# Designing a minibinder against an Inovirus Gp2 family protein

The target is an Inovirus Gp2 family protein from Alteromonadales.

Target sequence: MYLTHQRIFEYSGQLWLINSRKSGCYTPMLKTMIEQVLVMLTYYKRVTLIRFDLHQPTNTATSKRITQFNRRFKQKLIARYGVNKVGFCWCREQEKAKAQHYHFVVMLDGRTVQASWGIGLLVNEVWQQMGGTYWLPKRHYNLVRGELNELSKAIYRVSYLAKGRGKGYRPAQSKDYGTSRLKPNVTNYPHFK

Starting binder sequence: MEEIKKFIKEYVKENGDEMSKKELFLKVSDDYFKKIGISDYSDNEELEFELLEAFREVMEELR

Backbone model:
């Protein structure tokens, strides 16, 4: 995949600050992840974006555990909050002497979910049942359609998932990352100025 | 903010015809960091966001 080391990434007619320091960011991952953030704002005027990490006790050859987590987590979100569209991005990363872990971003209707605490309880419930632990950042991002400042900060945070460091510790057929594949509501898309 | 926007407007007036929007932002922001004596923008993320916000406003006003 192509790496950029520039601190600015142009996407959808807009400039975005990205966390490309040191290892750079993979541009295919940036495109996919930024698209899903923008797509969520085509469905909801307000979107809550929450970033967390998922730790597993031992290395695995594939990302099967995160796929199972994502399915169960989505089921719990629907049951608890009645959400319709769930946006997500994840990447798999390994630090040298540690087991692999996942960086995860979830995006939800901001009218329904405004803060990260209740979501963190669901994350812990699902991931702990799978033998893991998680770490939830202190802040979340409350995005509003048409407002660029908080969106820019959120995209900068999401861009960390696209960094080149820590990827490639996998069999050739397994994924290092995944995203939701929501299609935009085109009526509300590219009106972010 | 107004001083940042004034700096950006003057820079764009002198340089804007020869560069892409991305190139222009990178150059004006680097020059602004030099002006205020900051050599490492990685420790000044909030300022980078302020510069980007001001740049977007200037480019919209000049459209």
């Amino acid at each position: 995949m192509y790496l950029t080391h520039q601190r600015i990434f142009e996407y959808s007619g807009q400039l975005w600050l990205i966390n490309s320091r040191k290892s750079g960011c993979y541009t295919p991952m940036l495109k996919t992840m930024i698209e899903q953030v923008l797509v969520m704002l085509t469905y909801y005027k307000r979107v809550t974006l929450i970033r967390f990490d998922l730790h597993q006790p031992t290395n695995t050859a594939t990302s099967k555990r995160i796929t199972q987590f994502n399915r169960r987590f989505k089921q719990k979100l629907i049951a608890r909050y009645g959400v319709n569209k769930v946006g997500f991005c994840w990447c798999r990363e390994q630090e040298k002497a540690k087991a692999q872990h996942y960086h995860f971003v979830v995006m939800l209707d901001g009218r329904t979910v405004q803060a990260s605490w209740g979501i963190g309880l669901l994350v812990n419930e699902v991931w702990q049942q799978m033998g893991g632990t998680y770490w939830l950042p202190k802040r979340h991002y409350n995005l509003v359609r048409g407002e660029l400042n908080e969106l820019s900060k959120a995209i900068y945070r999401v861009s960390y998932l696209a960094k080149g460091r820590g990827k490639g510790y996998r069999p050739a057929q397994s994924k290092d990352y995944g995203t939701s594949r929501l299609k935009p509501n085109v009526t509300n898309y590219p009106h972010f100025k | 903010m107004e001083e940042i926007k004034k700096f950006i407007k003057e820079y764009v007036k002198e340089n804007g015809d020869e560069m892409s929007k991305k190139e222009l932002f990178l150059k004006v922001s680097d020059d602004y960091f030099k002006k205020i004596g900051i050599s490492d923008y990685s420790d000044n993320e909030e300022l980078e966001f302020e510069l980007l916000e001001a740049f977007r406003e200037v480019m919209e006003e000049l459209r």

Every structure here, and every gain, loss or tie in binding, is computed rather than measured.

## 1. Y41L+F49V

The binder receives the edits Y41L+F49V, and the predicted outcome for binding is a decline from the starting design.

On the binder's third helix, F49 spreads its ring across target residues L17, S152, K153 and Y156. The shorter valine reaches only L17. In the preceding binder loop, Y41 lies against target R7 and R21, whereas leucine keeps only R7. Both edits trade a broad aromatic face for a smaller side chain, so either could account for the loss.

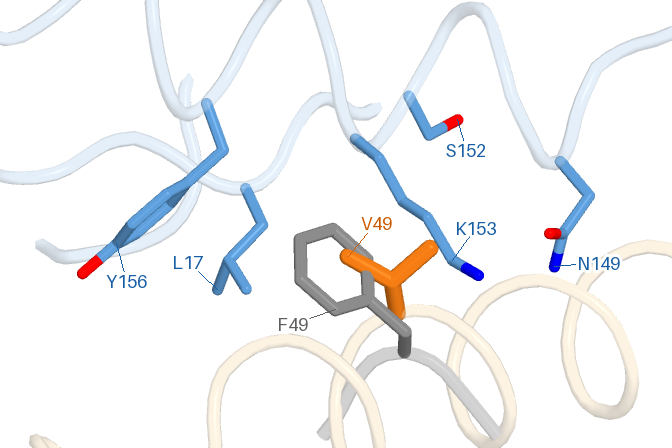
F49V beside target L17, S152, K153 and Y156, with the old side chain in gray, the new one in orange and target residues in blue. Here and below, any dashes link polar atoms that lie close in one sampled model; the text follows the consensus of the predictions, so the two can differ.

## 2. L26D+F49L

The prediction is that L26D+F49L weakens binding.

Leucine at binder position 49 retains target L17, S152 and K153 but misses Y156. On the second helix, replacing L26 with aspartate adds a salt bridge and hydrogen bonds to target R7, while giving up nonpolar contact with target I8. The new polar bonds may not repay the lost packing and the cost of stripping water from a carboxylate.

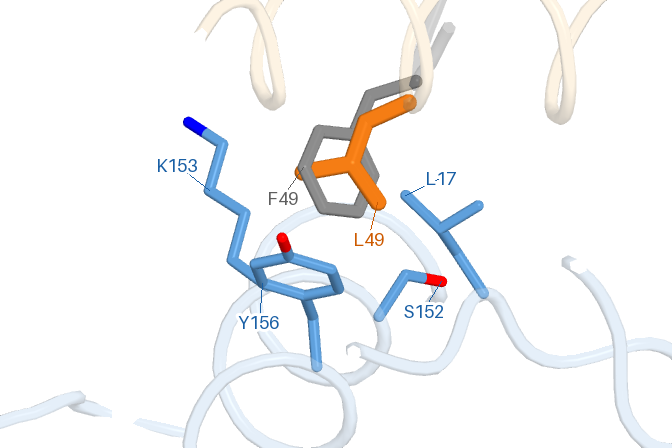
F49L with target L17, S152, K153 and Y156.

## 3. E46S+R56K

The E46S+R56K mutant is expected to bind far less well than the best design so far.

Binder R56, on the third helix, hydrogen-bonds to target Q14, S152 and the backbone of L15, and also rests against L148. Lysine keeps the charge and the bonds to Q14 and L15, but loses S152 and L148. Its single amino group probably cannot span what arginine's wide guanidinium group does. E46S also removes a salt bridge to target K153, so the cost may be shared.

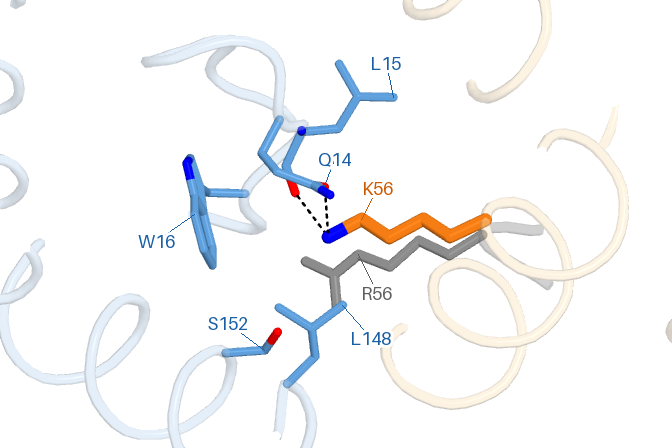
R56K among target Q14, L15, L148 and S152.

## 4. E53S+R56Y

With E53S+R56Y, computed affinity falls far below that of the best design so far.

Tyrosine at binder position 56 fits against target Q14, L15 and L148 and still bonds to the L15 backbone, but the hydrogen bonds to Q14 and S152 disappear. One helical turn earlier, S53 preserves the hydrogen bond that E53 makes to target N149, though with less surface contact. Filling the space at position 56 seems a poor substitute for supplying its polar partners.

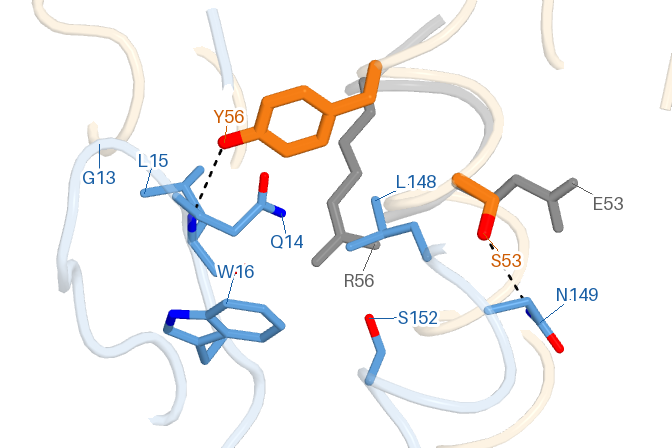
R56Y and E53S near target Q14, L15, L148, N149 and S152.

## 5. E45A+R56F

The next edits are E45A+R56F, and the modelled result is a large decline in binding.

Phenylalanine at binder position 56 touches target Q14, L15 and L148, but its ring can make none of arginine's hydrogen bonds. Near the start of the same helix, E45 both bonds to and leans on target Y156, whereas alanine only grazes Y156 and L17. Both ends of the helix lose contacts, and their contributions cannot be separated.

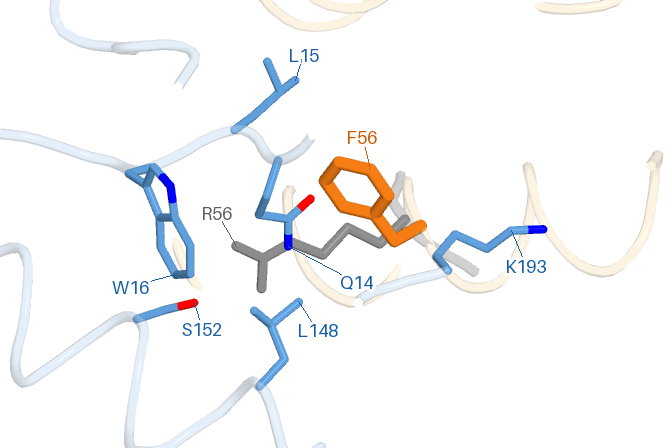
R56F with target Q14, L15, L148 and S152.

## 6. E18G+E48Q

E18G+E48Q is predicted to strengthen binding.

On the binder's third helix, E48 forms salt bridges with target R7 and R21 and lies against L17. Neutral glutamine keeps only the L17 contact. Position 18, in a binder loop, has no lasting contact with the target before or after. The backbone of binder L26 gains a hydrogen bond to target R7, while binder K21 loses one to the backbone of target G13.

These contacts do not explain the gain. Glutamine may be easier to bury beside a leucine, or glycine may ease the turn of the loop. Both edits are carried forward in the new best design so far.

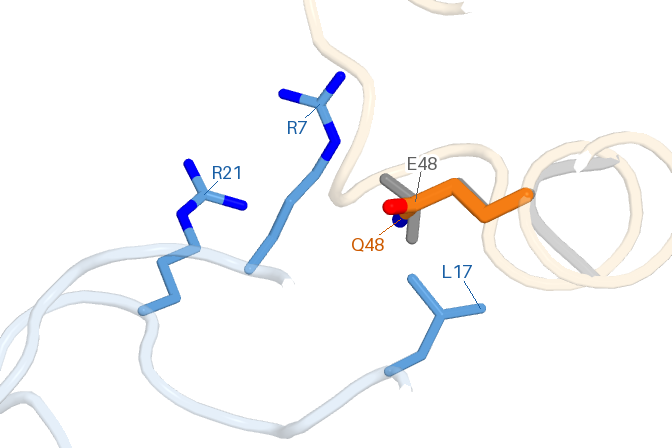
E48Q beside target R7, L17 and R21.

## 7. S29N+F49L

In predicted binding, the S29N+F49L mutant underperforms the best design so far.

Binder L49 again holds target L17, S152 and K153 without reaching Y156. On the second helix, S29 hydrogen-bonds to target R7, which the larger asparagine only brushes, although binder Y41 gains a bond to that arginine. F49L has now accompanied a decline with two different partner edits, which suggests that the ring's reach matters.

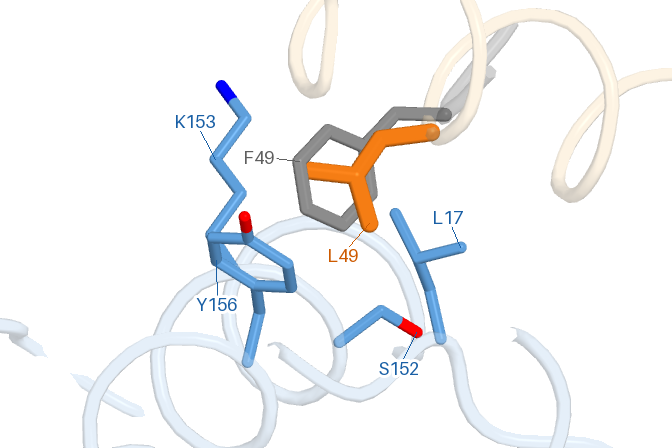
F49L against target L17, S152, K153 and Y156.

## 8. D40Y+R56T

For D40Y+R56T, the calculated affinity is lower than that of the best design so far.

Threonine at binder position 56 keeps a hydrogen bond to target Q14 and contact with L148, but loses the bonds to S152 and the L15 backbone. In the binder loop, neither D40 nor Y40 engages the target steadily, though nearby S42 loses its hydrogen bond to target R21. The short reach of threonine is the more direct explanation.

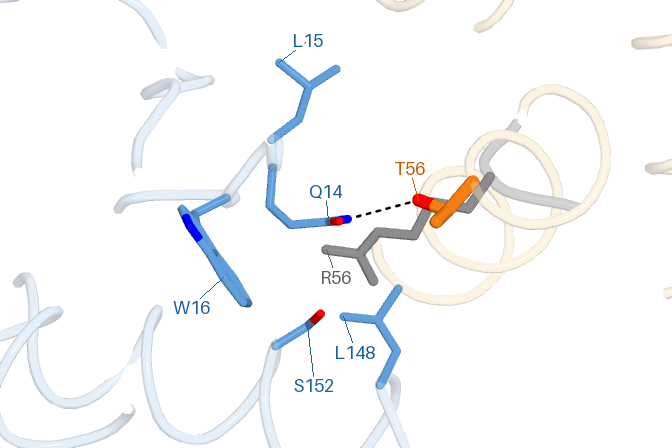
R56T near target Q14, L15, L148 and S152.

## 9. E46Y+R56L

The binder is changed by E46Y+R56L, and the expected outcome is a steep drop in binding.

Binder L56 merely rests against target Q14, with none of arginine's hydrogen bonds. Y46 gives up glutamate's salt bridge to target K153 and finds no stable contact in exchange. Adding hydrophobic bulk apparently does little where the target offers polar partners.

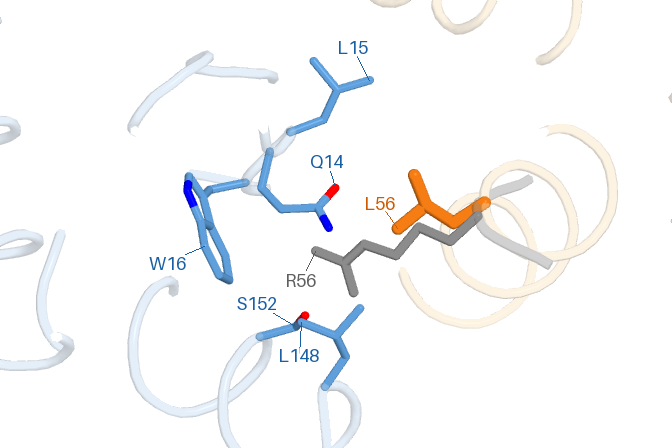
R56L with target Q14, L15, L148 and S152.

## 10. Q48I+F49A

The calculation indicates that Q48I+F49A greatly weakens binding.

Binder I48 touches target L17, as glutamine does. Alanine at position 49, however, hardly reaches L17 and leaves target S152, K153 and Y156 altogether. Binder K22 and L26 also lose contacts, with target I8 and R7 respectively. The smallest residue tried at position 49 accompanies the largest decline there, consistent with a need to cover this patch, although Q48I may contribute.

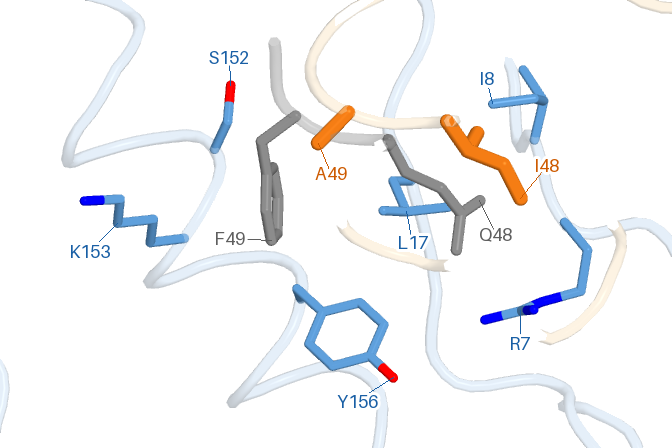
F49A and Q48I near target L17, S152, K153 and Y156.

## 11. K22W+R63E

The modelled binding of K22W+R63E falls well short of the best design so far.

On the binder's second helix, K22 hydrogen-bonds to target Q6 and lies along I8 and L15. Tryptophan touches the same residues but loses the bond. At the binder's C-terminus, R63 sits against target K193 despite their like charges. Glutamate might seem a natural partner for that lysine, yet it makes no steady contact. The lost bond and lost packing may both matter, but they do not readily explain so large a drop.

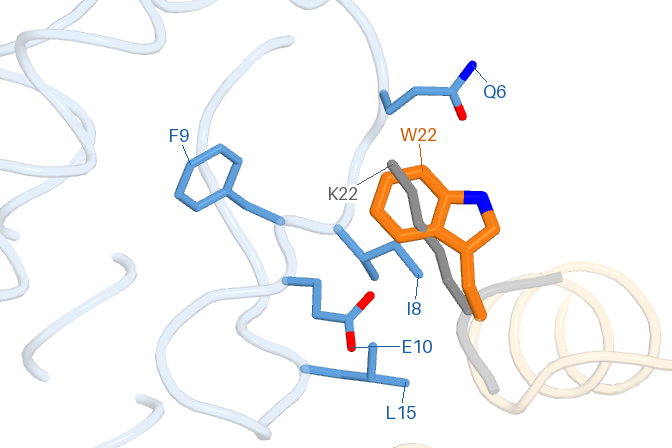
K22W beside target Q6, I8 and L15.

## 12. D43K+E45M

With D43K+E45M, computed affinity improves over the best design so far.

Binder M45 stays against target Y156 without glutamate's hydrogen bond. A flexible, sulfur-containing side chain suits an aromatic ring and costs less to remove from water. In the binder loop, D43K gives up a salt bridge to target R21, and the lysine finds no regular partner. Meanwhile, binder Q48 gains a hydrogen bond to target R7 as the L26 backbone loses one.

Better packing on Y156 is a plausible cause, but neither edit is tested alone. Both are carried forward, joining E18G+E48Q.

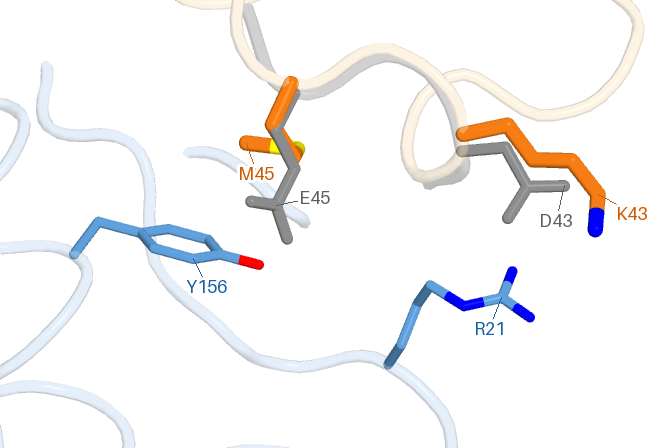
E45M and D43K with target Y156 and R21.

## 13. R56K+E60Q

The edits R56K+E60Q are made, and the predicted effect on binding is a decline.

Here binder K56 holds only target L15, including the hydrogen bond to its backbone, and loses Q14, L148 and S152. A turn further along the helix, E60 skims target K193, while glutamine has no lasting contact. Binder R63 also parts from K193. Again, positive charge alone seems unable to replace arginine's geometry.

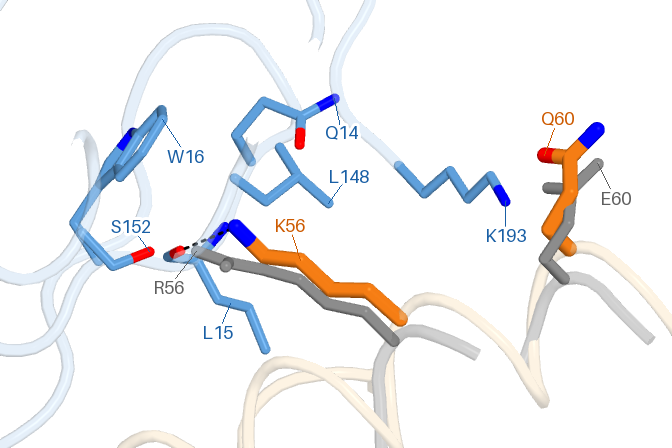
R56K and E60Q near target Q14, L15, L148, S152 and K193.

## 14. Y41F+R56K

Y41F+R56K is predicted to weaken binding sharply.

Binder K56 retains only the bond to the backbone of target L15. Without its hydroxyl group, the ring at binder position 41 keeps target R7 but loses R21, as leucine did. The decline is larger than with R56K+E60Q, which hints that the tyrosine contributes something of its own.

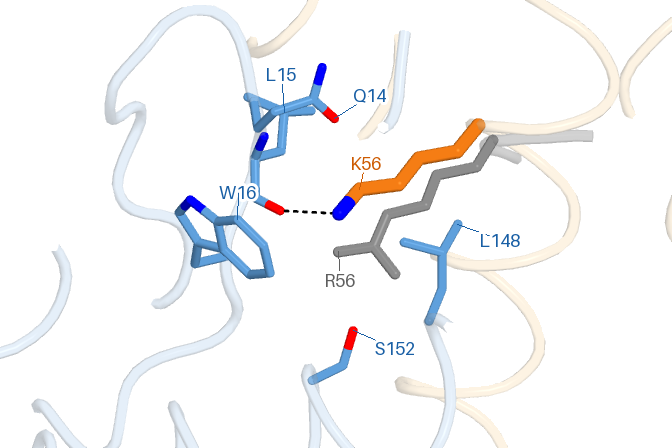
R56K alongside target Q14, L15, L148 and S152.

## 15. D31A+S42D

In modelled binding, the D31A+S42D mutant roughly matches the best design so far.

In the binder loop, S42 touches and hydrogen-bonds to target R21. Aspartate keeps the contact and turns the bond into a salt bridge. Position 31, on the second helix, has no steady target contact with either side chain, and binder R63 loses its contact with target K193. Exchanging one polar interaction for another may gain little where water competes for both. Neither edit is kept.

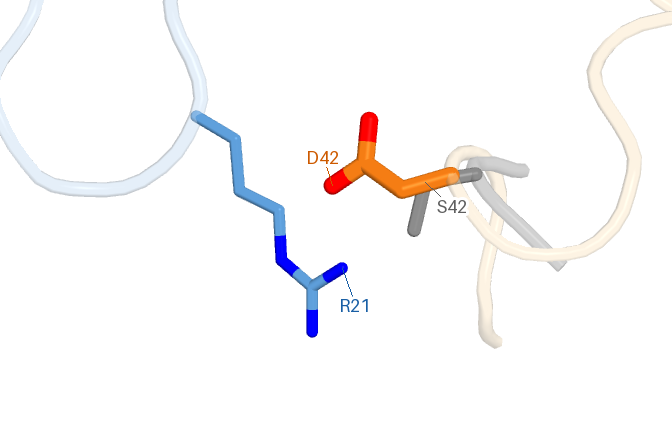
S42D beside target R21.

## The resulting design

The best design overall is mutant 12, which carries E18G+D43K+E45M+E48Q. It is predicted to bind better than the starting design, and its interface is modelled with confidence.

Final binder sequence: MEEIKKFIKEYVKENGDGMSKKELFLKVSDDYFKKIGISDYSKNMELQFELLEAFREVMEELR

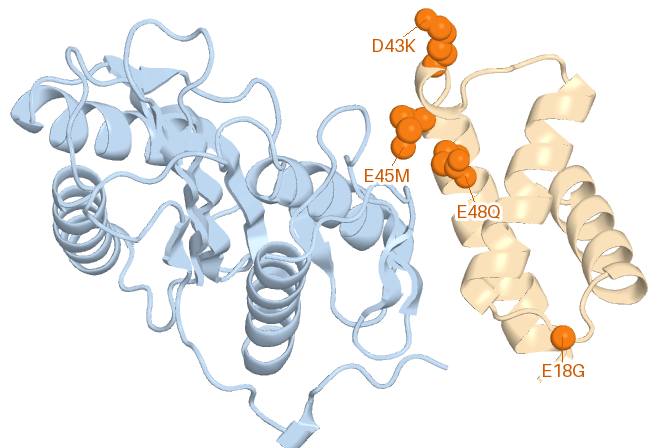
The whole final complex, with the target in pale blue, the binder in pale orange and the side chains that differ from the start as orange spheres.

## What the target wants from a binder

The predictions most consistently favor two residues on the binder's third helix, although every edit was tested as part of a pair. Position 56 calls for arginine, which links target Q14, S152 and the L15 backbone while resting on L148. Lysine, threonine, leucine and aromatic rings all accompany weaker predicted binding. Position 49 calls for phenylalanine, broad enough to cover target L17, S152, K153 and Y156, where smaller aliphatic residues fall short.

Beside these, the favored design has uncharged side chains: methionine at 45 against target Y156, and glutamine at 48 between target L17 and R7. These arrive together with K43 and G18, which may share the credit. Binder F25, L26, L52 and F55 supply nonpolar contact with target I8, L15 and L17. On thinner evidence, the predictions favor keeping binder Y41 against target R7 and R21, E46 paired with target K153, and K22 bonded to target Q6.

They argue against shrinking the aromatic contacts, replacing the arginine at 56, or adding acidic residues simply because the target has positive charges nearby. The final design retains salt bridges, including binder D30 to target R7 and binder D40 to target R21, but both improved mutants give some up, and no mutant that introduces an acidic residue improves predicted binding.